# Side-chain edits to a nanobody directed at a FeoA family protein

A glutamate on a β-strand of the target, a FeoA family protein, stood out in the modelled binding site because all three of the nanobody's complementarity-determining regions (CDRs) converged on it. All structures and outcomes here were computed, and none was measured.

Target sequence: MNAVESLRRLKVGDVAVIVKVAAGGELGRHIRDMGLAPGVEVMVMGRAPLNDPVELKVKGYCLALRNNEADHIMVRLEGRP

Starting nanobody (VHH) sequence: EVQLVESGGGVVQPGGSLRLSCAASGFTFSTYSLYWYRQAAGIERELIASIKPDGSTNYVDSVKGRFTISRDNSENTMYLQMNSLRAEDTGLYYCAATYFTRLGGRYGIGKEYWGQGTLVTVSS

Here is the predicted structure of the unmutated complex.
């Protein structure tokens, strides 16, 4: 396995590329419909202390994910400011 | 029409302080997530701080402990207090705003709106 992390573990300002979406069924479909698929680059824009949304920048738009959605998105960190 | 206007940039010596302002109009300010970005010459624009509608704040490591983001919803204004400034903090500083709309599901989606930037120069 490569140095792959859950999206939920990233810090604000981190840039990462999605490696895997580890969710099936309806949840996996919704994640894909948001444009989150292997190869897509994301940046973390904000987090709150508890089970609040992870705010992401994706090319052309922004998303707010719940932690249970973010838990299923595995990424490879590209860089930190 | 959504408008964001930055002000407060200028020339300051290393170790100095500046306070940036971002005046907003054309939207319900209290419901938006707000951000400061900066761009040094020849570098991509980078996020440095964020503040959510609930007031929670986030900072990148390079500014943590030196910069403070805040918002005044009664004045529709966001601020960035910058202390202990360094030469590497020189750049064009942008405010940005996003409202996350829920569409048919469990996630929010939004568009970023941008100001024009205010220049900060840290030099001896």
């Amino acid at each position: 396995m490569n140095a792959v992390e859950s999206l939920r573990r990233l810090k604000v300002g981190d840039v990462a590329v999605i490696v895997k979406v580890a969710a099936g069924g309806e949840l996996g479909r919704h994640i894909r419909d948001m444009g989150l698929a292997p190869g897509v680059e994301v940046m973390v824009m904000g987090r709150a202390p508890l089970n609040d949304p992870v705010e992401l920048k994706v090319k052309g738009y922004c998303l707010a994910l719940r932690n249970n959605e973010a838990d299923h998105i595995m990424v490879r960190l590209e860089g930190r400011p | 029409e959504v408008q964001l206007v930055e002000s407060g940039g200028g020339v300051v010596q290393p170790g100095g302080s500046l306070r940036l302002s971002c005046a907003a109009s054309g939207f319900t300010f209290s419901t938006y997530s707000l951000y400061w970005y900066r761009q040094a010459a020849g570098i991509e624009r980078e996020l440095i701080a964020s503040i959510k509608p609930d007031g929670s704040t986030n900072y990148v490591d390079s500014v943590k402990g030196r910069f403070t983001i805040s918002r005044d919803n009664s004045e529709n204004t966001m601020y960035l207090q910058m202390n202990s400034l360094r030469a590497e903090d020189t750049g064009l500083y942008y405010c940005a705003a996003t409202y996350f709309t829920r569409l048919g599901g469990r996630y929010g989606i939004g568009k970023e709106y941008w100001g024009q930037g205010t220049l900060v120069t840290v030099s001896s």

Residues are numbered sequentially along each chain, without an antibody numbering scheme. In the starting model, that glutamate, target E55, was met by binder S33, Y35, K52 and F100. CDR3 ran alongside the target strand bearing C62 and A64, while CDR2 and nearby framework residues covered the target strand from M43 to R47. Each variant was built on and compared with the baseline, the best design at that point.

## G108→I

Recognition of the target was predicted to deteriorate sharply with G108→I. In the baseline, this CDR3 glycine formed a backbone-to-backbone hydrogen bond with target A64, whereas the variant could not be placed reliably. Such pairing brings two chains close together, and a β-branched side chain probably either crowded the target or disfavoured the backbone shape required. Glycine was retained.

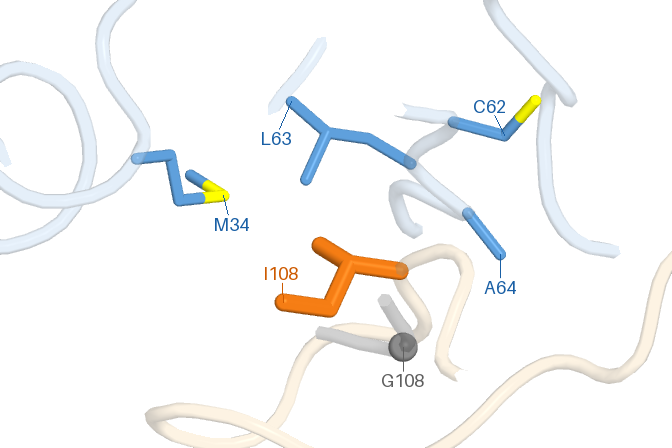
G108→I is overlaid on the baseline pose, with the old residue in gray, the new side chain in orange and target M34, C62, L63 and A64 in blue. Here and below, any dashes link polar atoms that lie close in one sampled model; only those that persist from model to model count as bonds in the text.

## S50→D and R102→S

The variant carrying S50→D and R102→S was predicted to bind far less tightly than the baseline and was set aside. S50 in CDR2 had hydrogen-bonded to the backbone of target M45, and R102 in CDR3 had lain near the like-charged target R66. No dependable arrangement emerged for the variant. Burying an aspartate against the target backbone may have outweighed any relief of repulsion, but neither edit was tested alone.

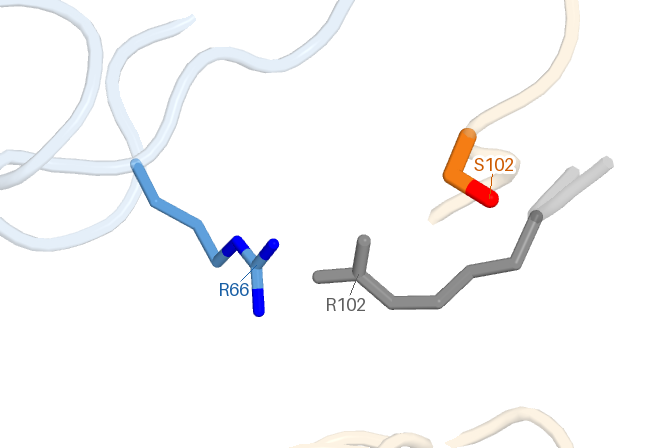
R102→S is shown with target R66.

## S33→G and Y107→V

Together, S33→G and Y107→V were strongly detrimental to predicted binding and were not kept. S33 in CDR1 had hydrogen-bonded to target E55, while Y107 in CDR3 had rested against target M34 and L63. Glycine has no hydroxyl to offer, and valine lacks the reach of an aromatic ring. Either loss could have mattered, and the variant's position was too uncertain to distinguish them.

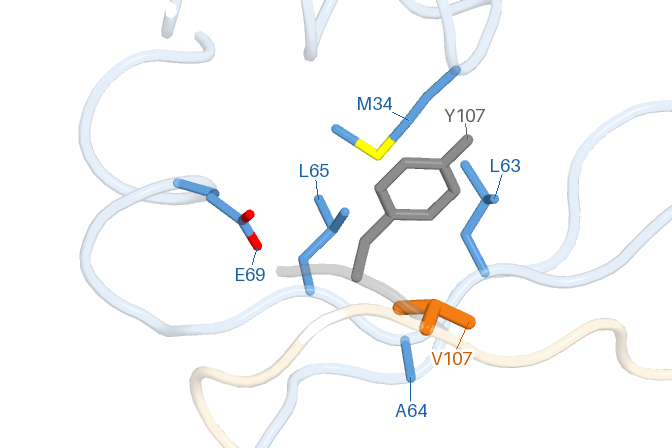
Y107→V is overlaid on the baseline pose, with target M34, L63, A64, L65 and E69.

## G110→H and E112→R

In modelled binding, the variant with G110→H and E112→R was severely impaired. In the baseline CDR3, G110 paired its backbone with that of target C62, and E112 lay against the same cysteine while forming a salt bridge with target K57. The variant had no trustworthy pose and was dropped. Bulk at the paired backbone and a positive charge facing lysine were both plausible causes.

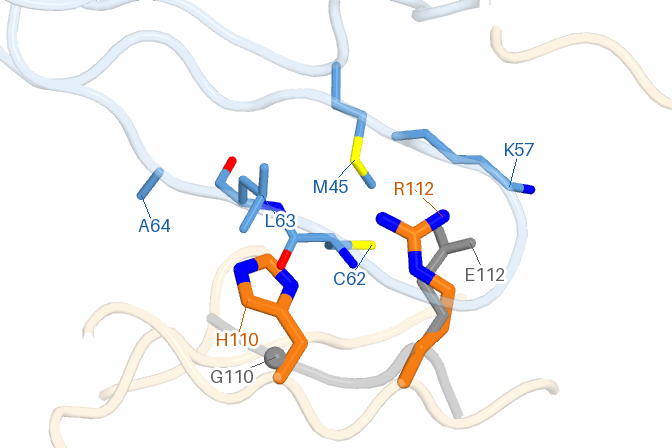
G110→H and E112→R are overlaid on the baseline pose, with target M45, K57, C62, L63 and A64.

## R106→K

Under R106→K, predicted binding to the target was impaired. R106 in CDR3 had hydrogen-bonded to H30 on a target helix, and the lysine variant could not be positioned with confidence. Since both side chains are positive, the result suggested that arginine's length or its broad hydrogen-bonding group mattered beyond charge alone. The starting design remained the baseline.

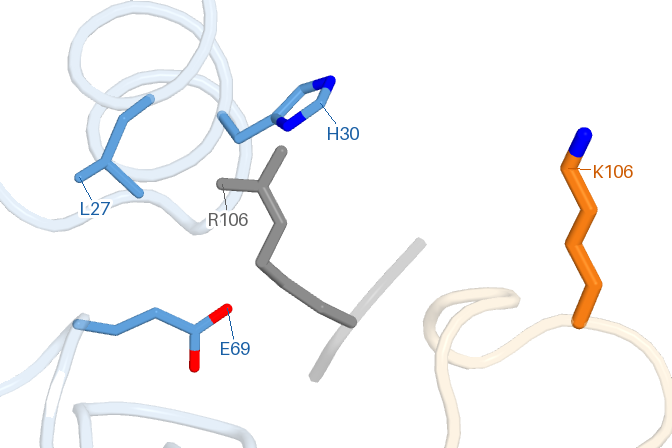
R106→K is overlaid on the baseline pose, with target L27, H30 and E69.

## R102→Y and L103→V

The CDR3 pair R102→Y and L103→V was computed to enhance affinity. Tyrosine replaced the positive charge near target R66 and only grazed target P53 and A64. Binder position 103 made no persistent target contact as either leucine or valine. Relief of charge repulsion was the simplest reading, although an indirect effect of valine on the loop could not be excluded. Both edits entered the baseline.

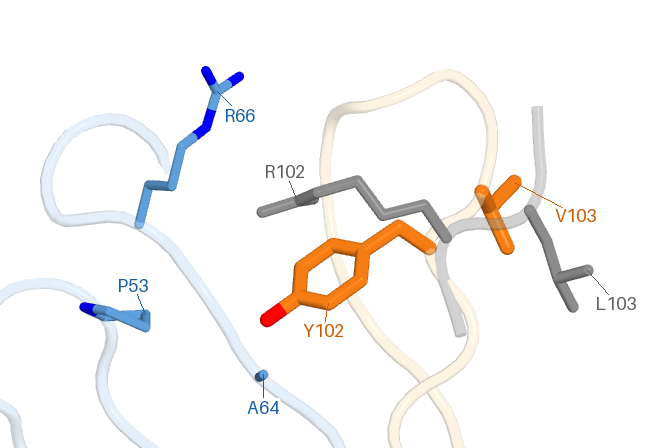
R102→Y and L103→V are shown with target P53, A64 and R66.

## K52→L

With K52→L, recognition of the target was expected to improve. In the baseline, this CDR2 lysine lay against target R47 and E55 and hydrogen-bonded to the backbone of target P53, although its initial salt bridge to target E55 was no longer evident. Leucine gave up the hydrogen bond, kept the packing and extended it to target G46 and A48.

A branched, nonpolar side chain apparently fitted these small residues better, and it may also have avoided the cost of stripping water from a charged group. L52 was carried forward.

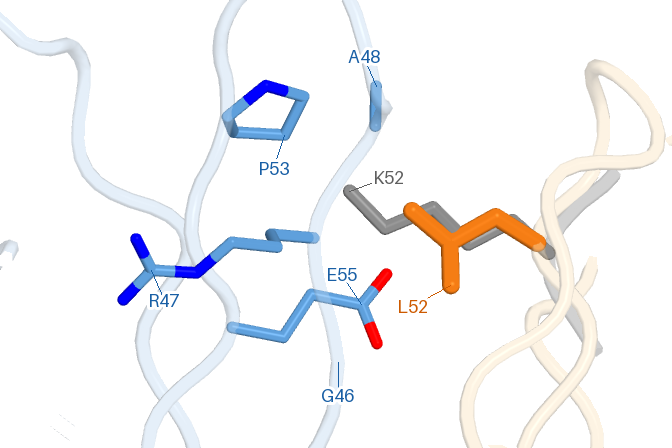
K52→L is shown with target G46, R47, A48, P53 and E55.

## Y35→L

The Y35→L variant was predicted to bind less tightly than the new baseline. Y35 in CDR1 had combined packing against target M45 with a hydrogen bond to target E55. Leucine preserved only the methionine contact, which suggested that hydrophobicity was insufficient here without a hydroxyl reaching the glutamate. Tyrosine stayed.

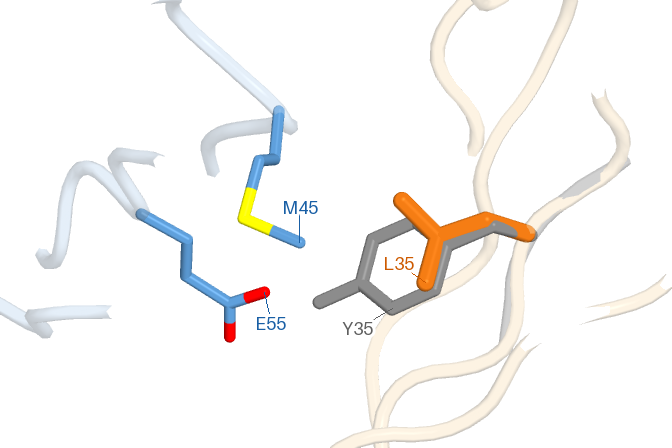
Y35→L is shown with target M45 and E55.

## I109→M

As far as predicted binding went, I109→M was neutral. This CDR3 residue sat between the two backbone-paired glycines, and methionine lay against target Y61 and L63 just as isoleucine had. The patch seemed to accept either a branched or a flexible hydrophobic side chain of about this size. The baseline kept isoleucine.

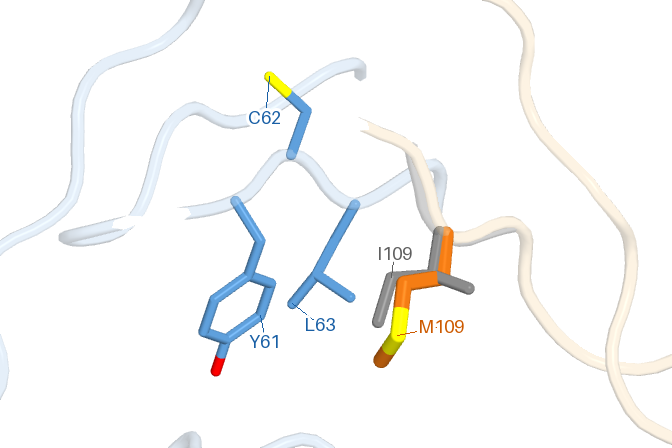
I109→M is shown with target Y61, C62 and L63.

## F100→W and G110→I

Modelled binding was greatly weakened in the variant with F100→W and G110→I, and neither CDR3 edit was adopted. F100 had nestled against target E55, C62, L63 and A64, close to where binder G110 paired with the target backbone. The variant gave no reliable complex. Both edits added bulk against the same target strand, so crowding was plausible, but their shares could not be separated.

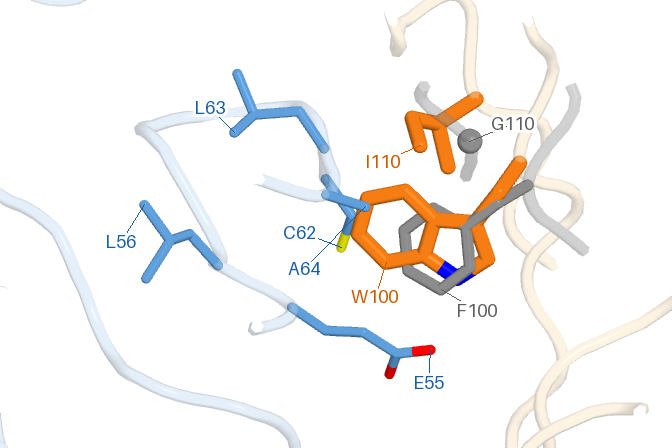
F100→W and G110→I are shown with target E55, L56, C62, L63 and A64.

## S33→H

Predicted binding under S33→H was impaired. Histidine kept this CDR1 position's hydrogen bond to target E55 and added packing against it, but binder L52 lost its contact with target G46. The ring may have nudged the neighbouring CDR2 out of its fit, so that a local gain carried a greater cost elsewhere. Serine was retained.

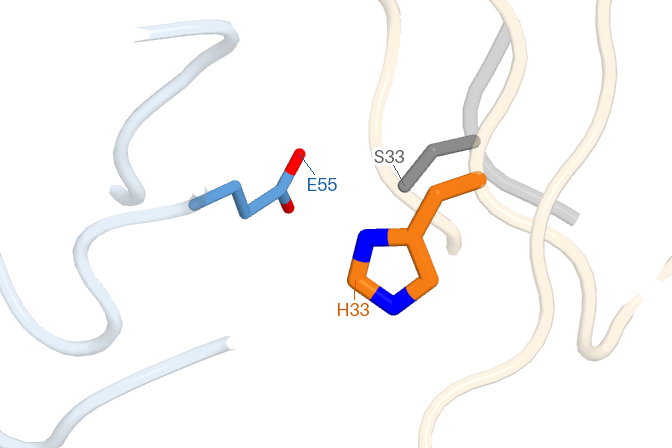
S33→H is shown with target E55.

## G105→E

For the modelled complex, G105→E was an affinity-neutral edit. This CDR3 position only brushed target R66, whether as glycine or as glutamate. Despite the opposite charges, no salt bridge appeared, perhaps because the new side chain remained mostly in solvent. The baseline was unchanged.

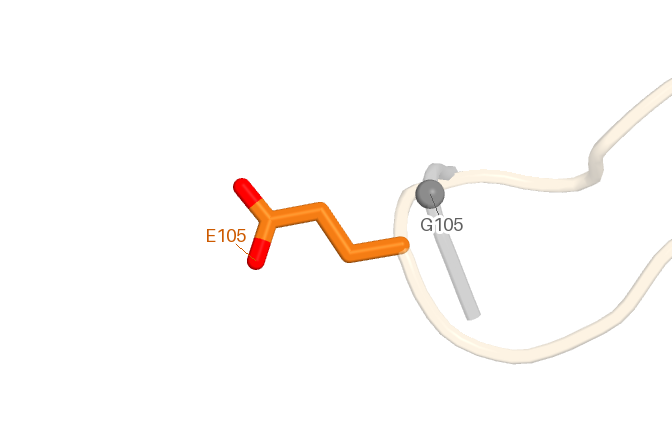
G105→E is shown, with no target residue close enough to be drawn.

## L52→Y and G110→F

With L52→Y and G110→F, recognition was predicted to deteriorate greatly, and both edits were discarded. L52 had fitted against target G46, R47, A48 and E55, and G110 had paired with target C62. The variant's placement was too doubtful to assign new contacts. Every replacement of G110 had accompanied a large decline, consistent with a need for glycine, but each came with another edit. Here, tyrosine might also have been too large for the leucine's place.

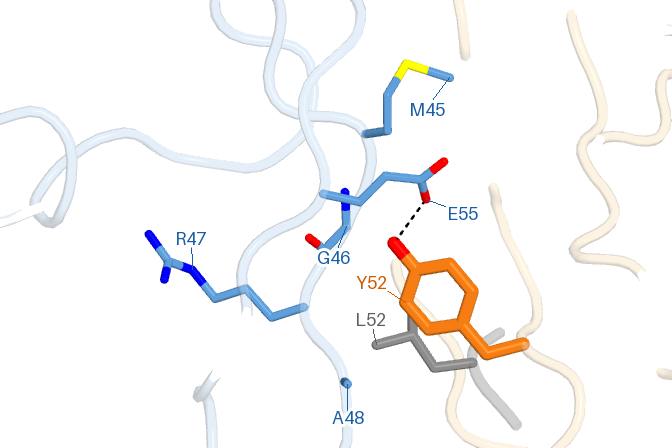
L52→Y is shown with target M45, G46, R47, A48 and E55.

## Y102→A

The Y102→A variant was expected to bind about as tightly as the baseline. Y102 had by now settled against target A64, whereas alanine made no lasting contact. Elsewhere, binder Y107 shifted from target M34 and L63 to target P53, and binder T98 left target C62. Binder Y37 gained a hydrogen bond to target K57, and binder S56 met target A48.

These shifts may have offset one another. The ring appeared dispensable, supporting the idea that the earlier gain owed more to removing arginine than to adding tyrosine. Y102 remained in the baseline.

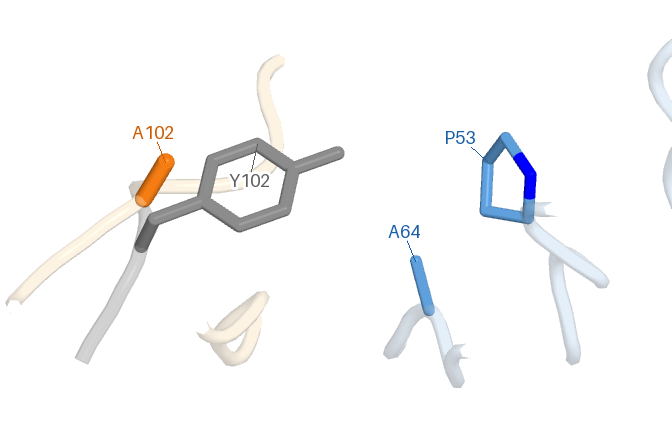
Y102→A is shown with target P53 and A64.

## E112→R

On its own, E112→R was highly detrimental to computed binding. The CDR3 glutamate had lain against target M45 and C62 and formed a salt bridge with target K57. With arginine, no credible pose was found, probably because attraction had become repulsion. This edit was therefore sufficient for a large decline without the G110→H that had accompanied it earlier. Glutamate was kept.

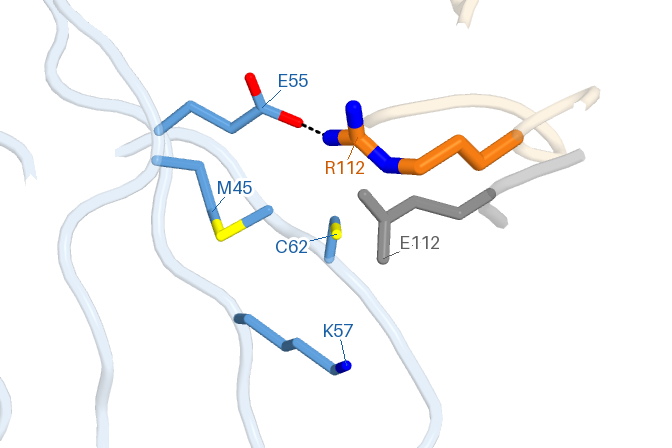
E112→R is shown with target M45, E55, K57 and C62.

## N58→L and I109→W

The variant with N58→L and I109→W was impaired in predicted binding and was not carried forward. In CDR2, leucine still touched target V12, G46 and R47 but lost asparagine's hydrogen bond to the R47 backbone. In CDR3, tryptophan merely skimmed target C62 and L63, where isoleucine had sat firmly against target Y61 and L63. Either loss, or both, could have explained the result.

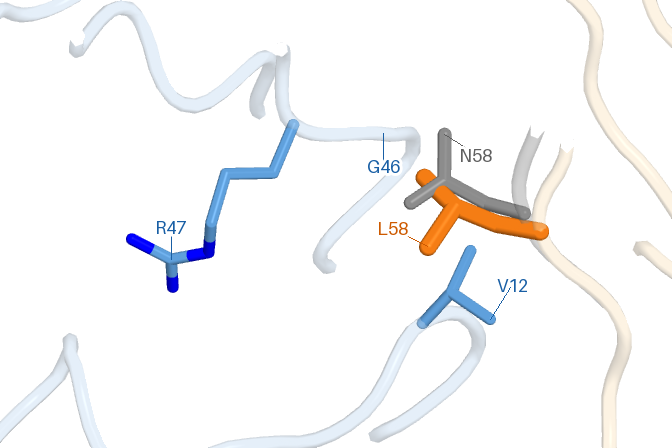
N58→L is shown with target V12, G46 and R47.

## G105→Y

Modelled binding was preserved under G105→Y. Like glycine and glutamate before it, tyrosine made only glancing contact with target R66. Tolerance of such different residues suggested that this CDR3 position lay at the margin of the interface. The edit was not adopted.

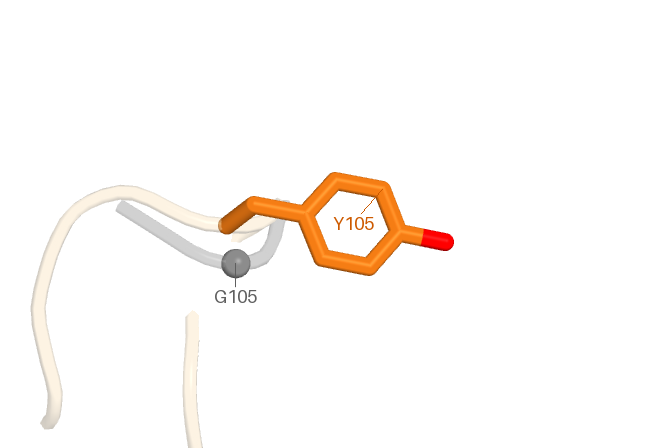
G105→Y is shown, with no target residue near enough to be drawn.

## The design with K52→L, R102→Y and L103→V

The best design overall carried K52→L, R102→Y and L103→V. Its predicted binding was far better than that of the starting nanobody, although confidence in the modelled interface was only moderate.

Final nanobody sequence: EVQLVESGGGVVQPGGSLRLSCAASGFTFSTYSLYWYRQAAGIERELIASILPDGSTNYVDSVKGRFTISRDNSENTMYLQMNSLRAEDTGLYYCAATYFTYVGGRYGIGKEYWGQGTLVTVSS

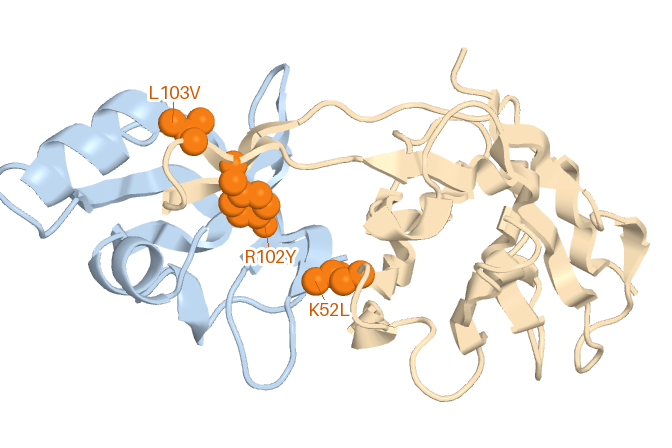
The whole final complex is shown with the target in pale blue, the binder in pale orange and the side chains from K52→L, R102→Y and L103→V as orange spheres.

## What the predictions favoured at this site

The predictions favoured a CDR3 lying closely along the target strand, with binder G108 and G110 pairing to the backbones of target A64 and C62. The case for glycine was direct at 108 and rested on combined edits at 110. Around this pairing, binder F100, Y107 and I109 supplied hydrophobic packing, with methionine serving equally at 109 and the two aromatics never varied alone. The models also preferred an acidic residue at binder 112, facing target K57, and arginine over lysine at binder 106, beside target H30.

Around target E55, the preferred binder residues were a small hydrogen-bond donor at 33, tyrosine at 35 and nonpolar leucine at 52. Binder S50 and N58 offered neutral polar groups to the target backbone, although neither was tested separately. Binder position 102 accepted either a large or a small uncharged residue, and 105 tolerated both replacements tried. The predictions argued against positive charge facing target K57 and, less directly, target R66, against bulk at the backbone-paired glycines, and against trading the hydrogen bond of binder Y35 for hydrophobic contact alone.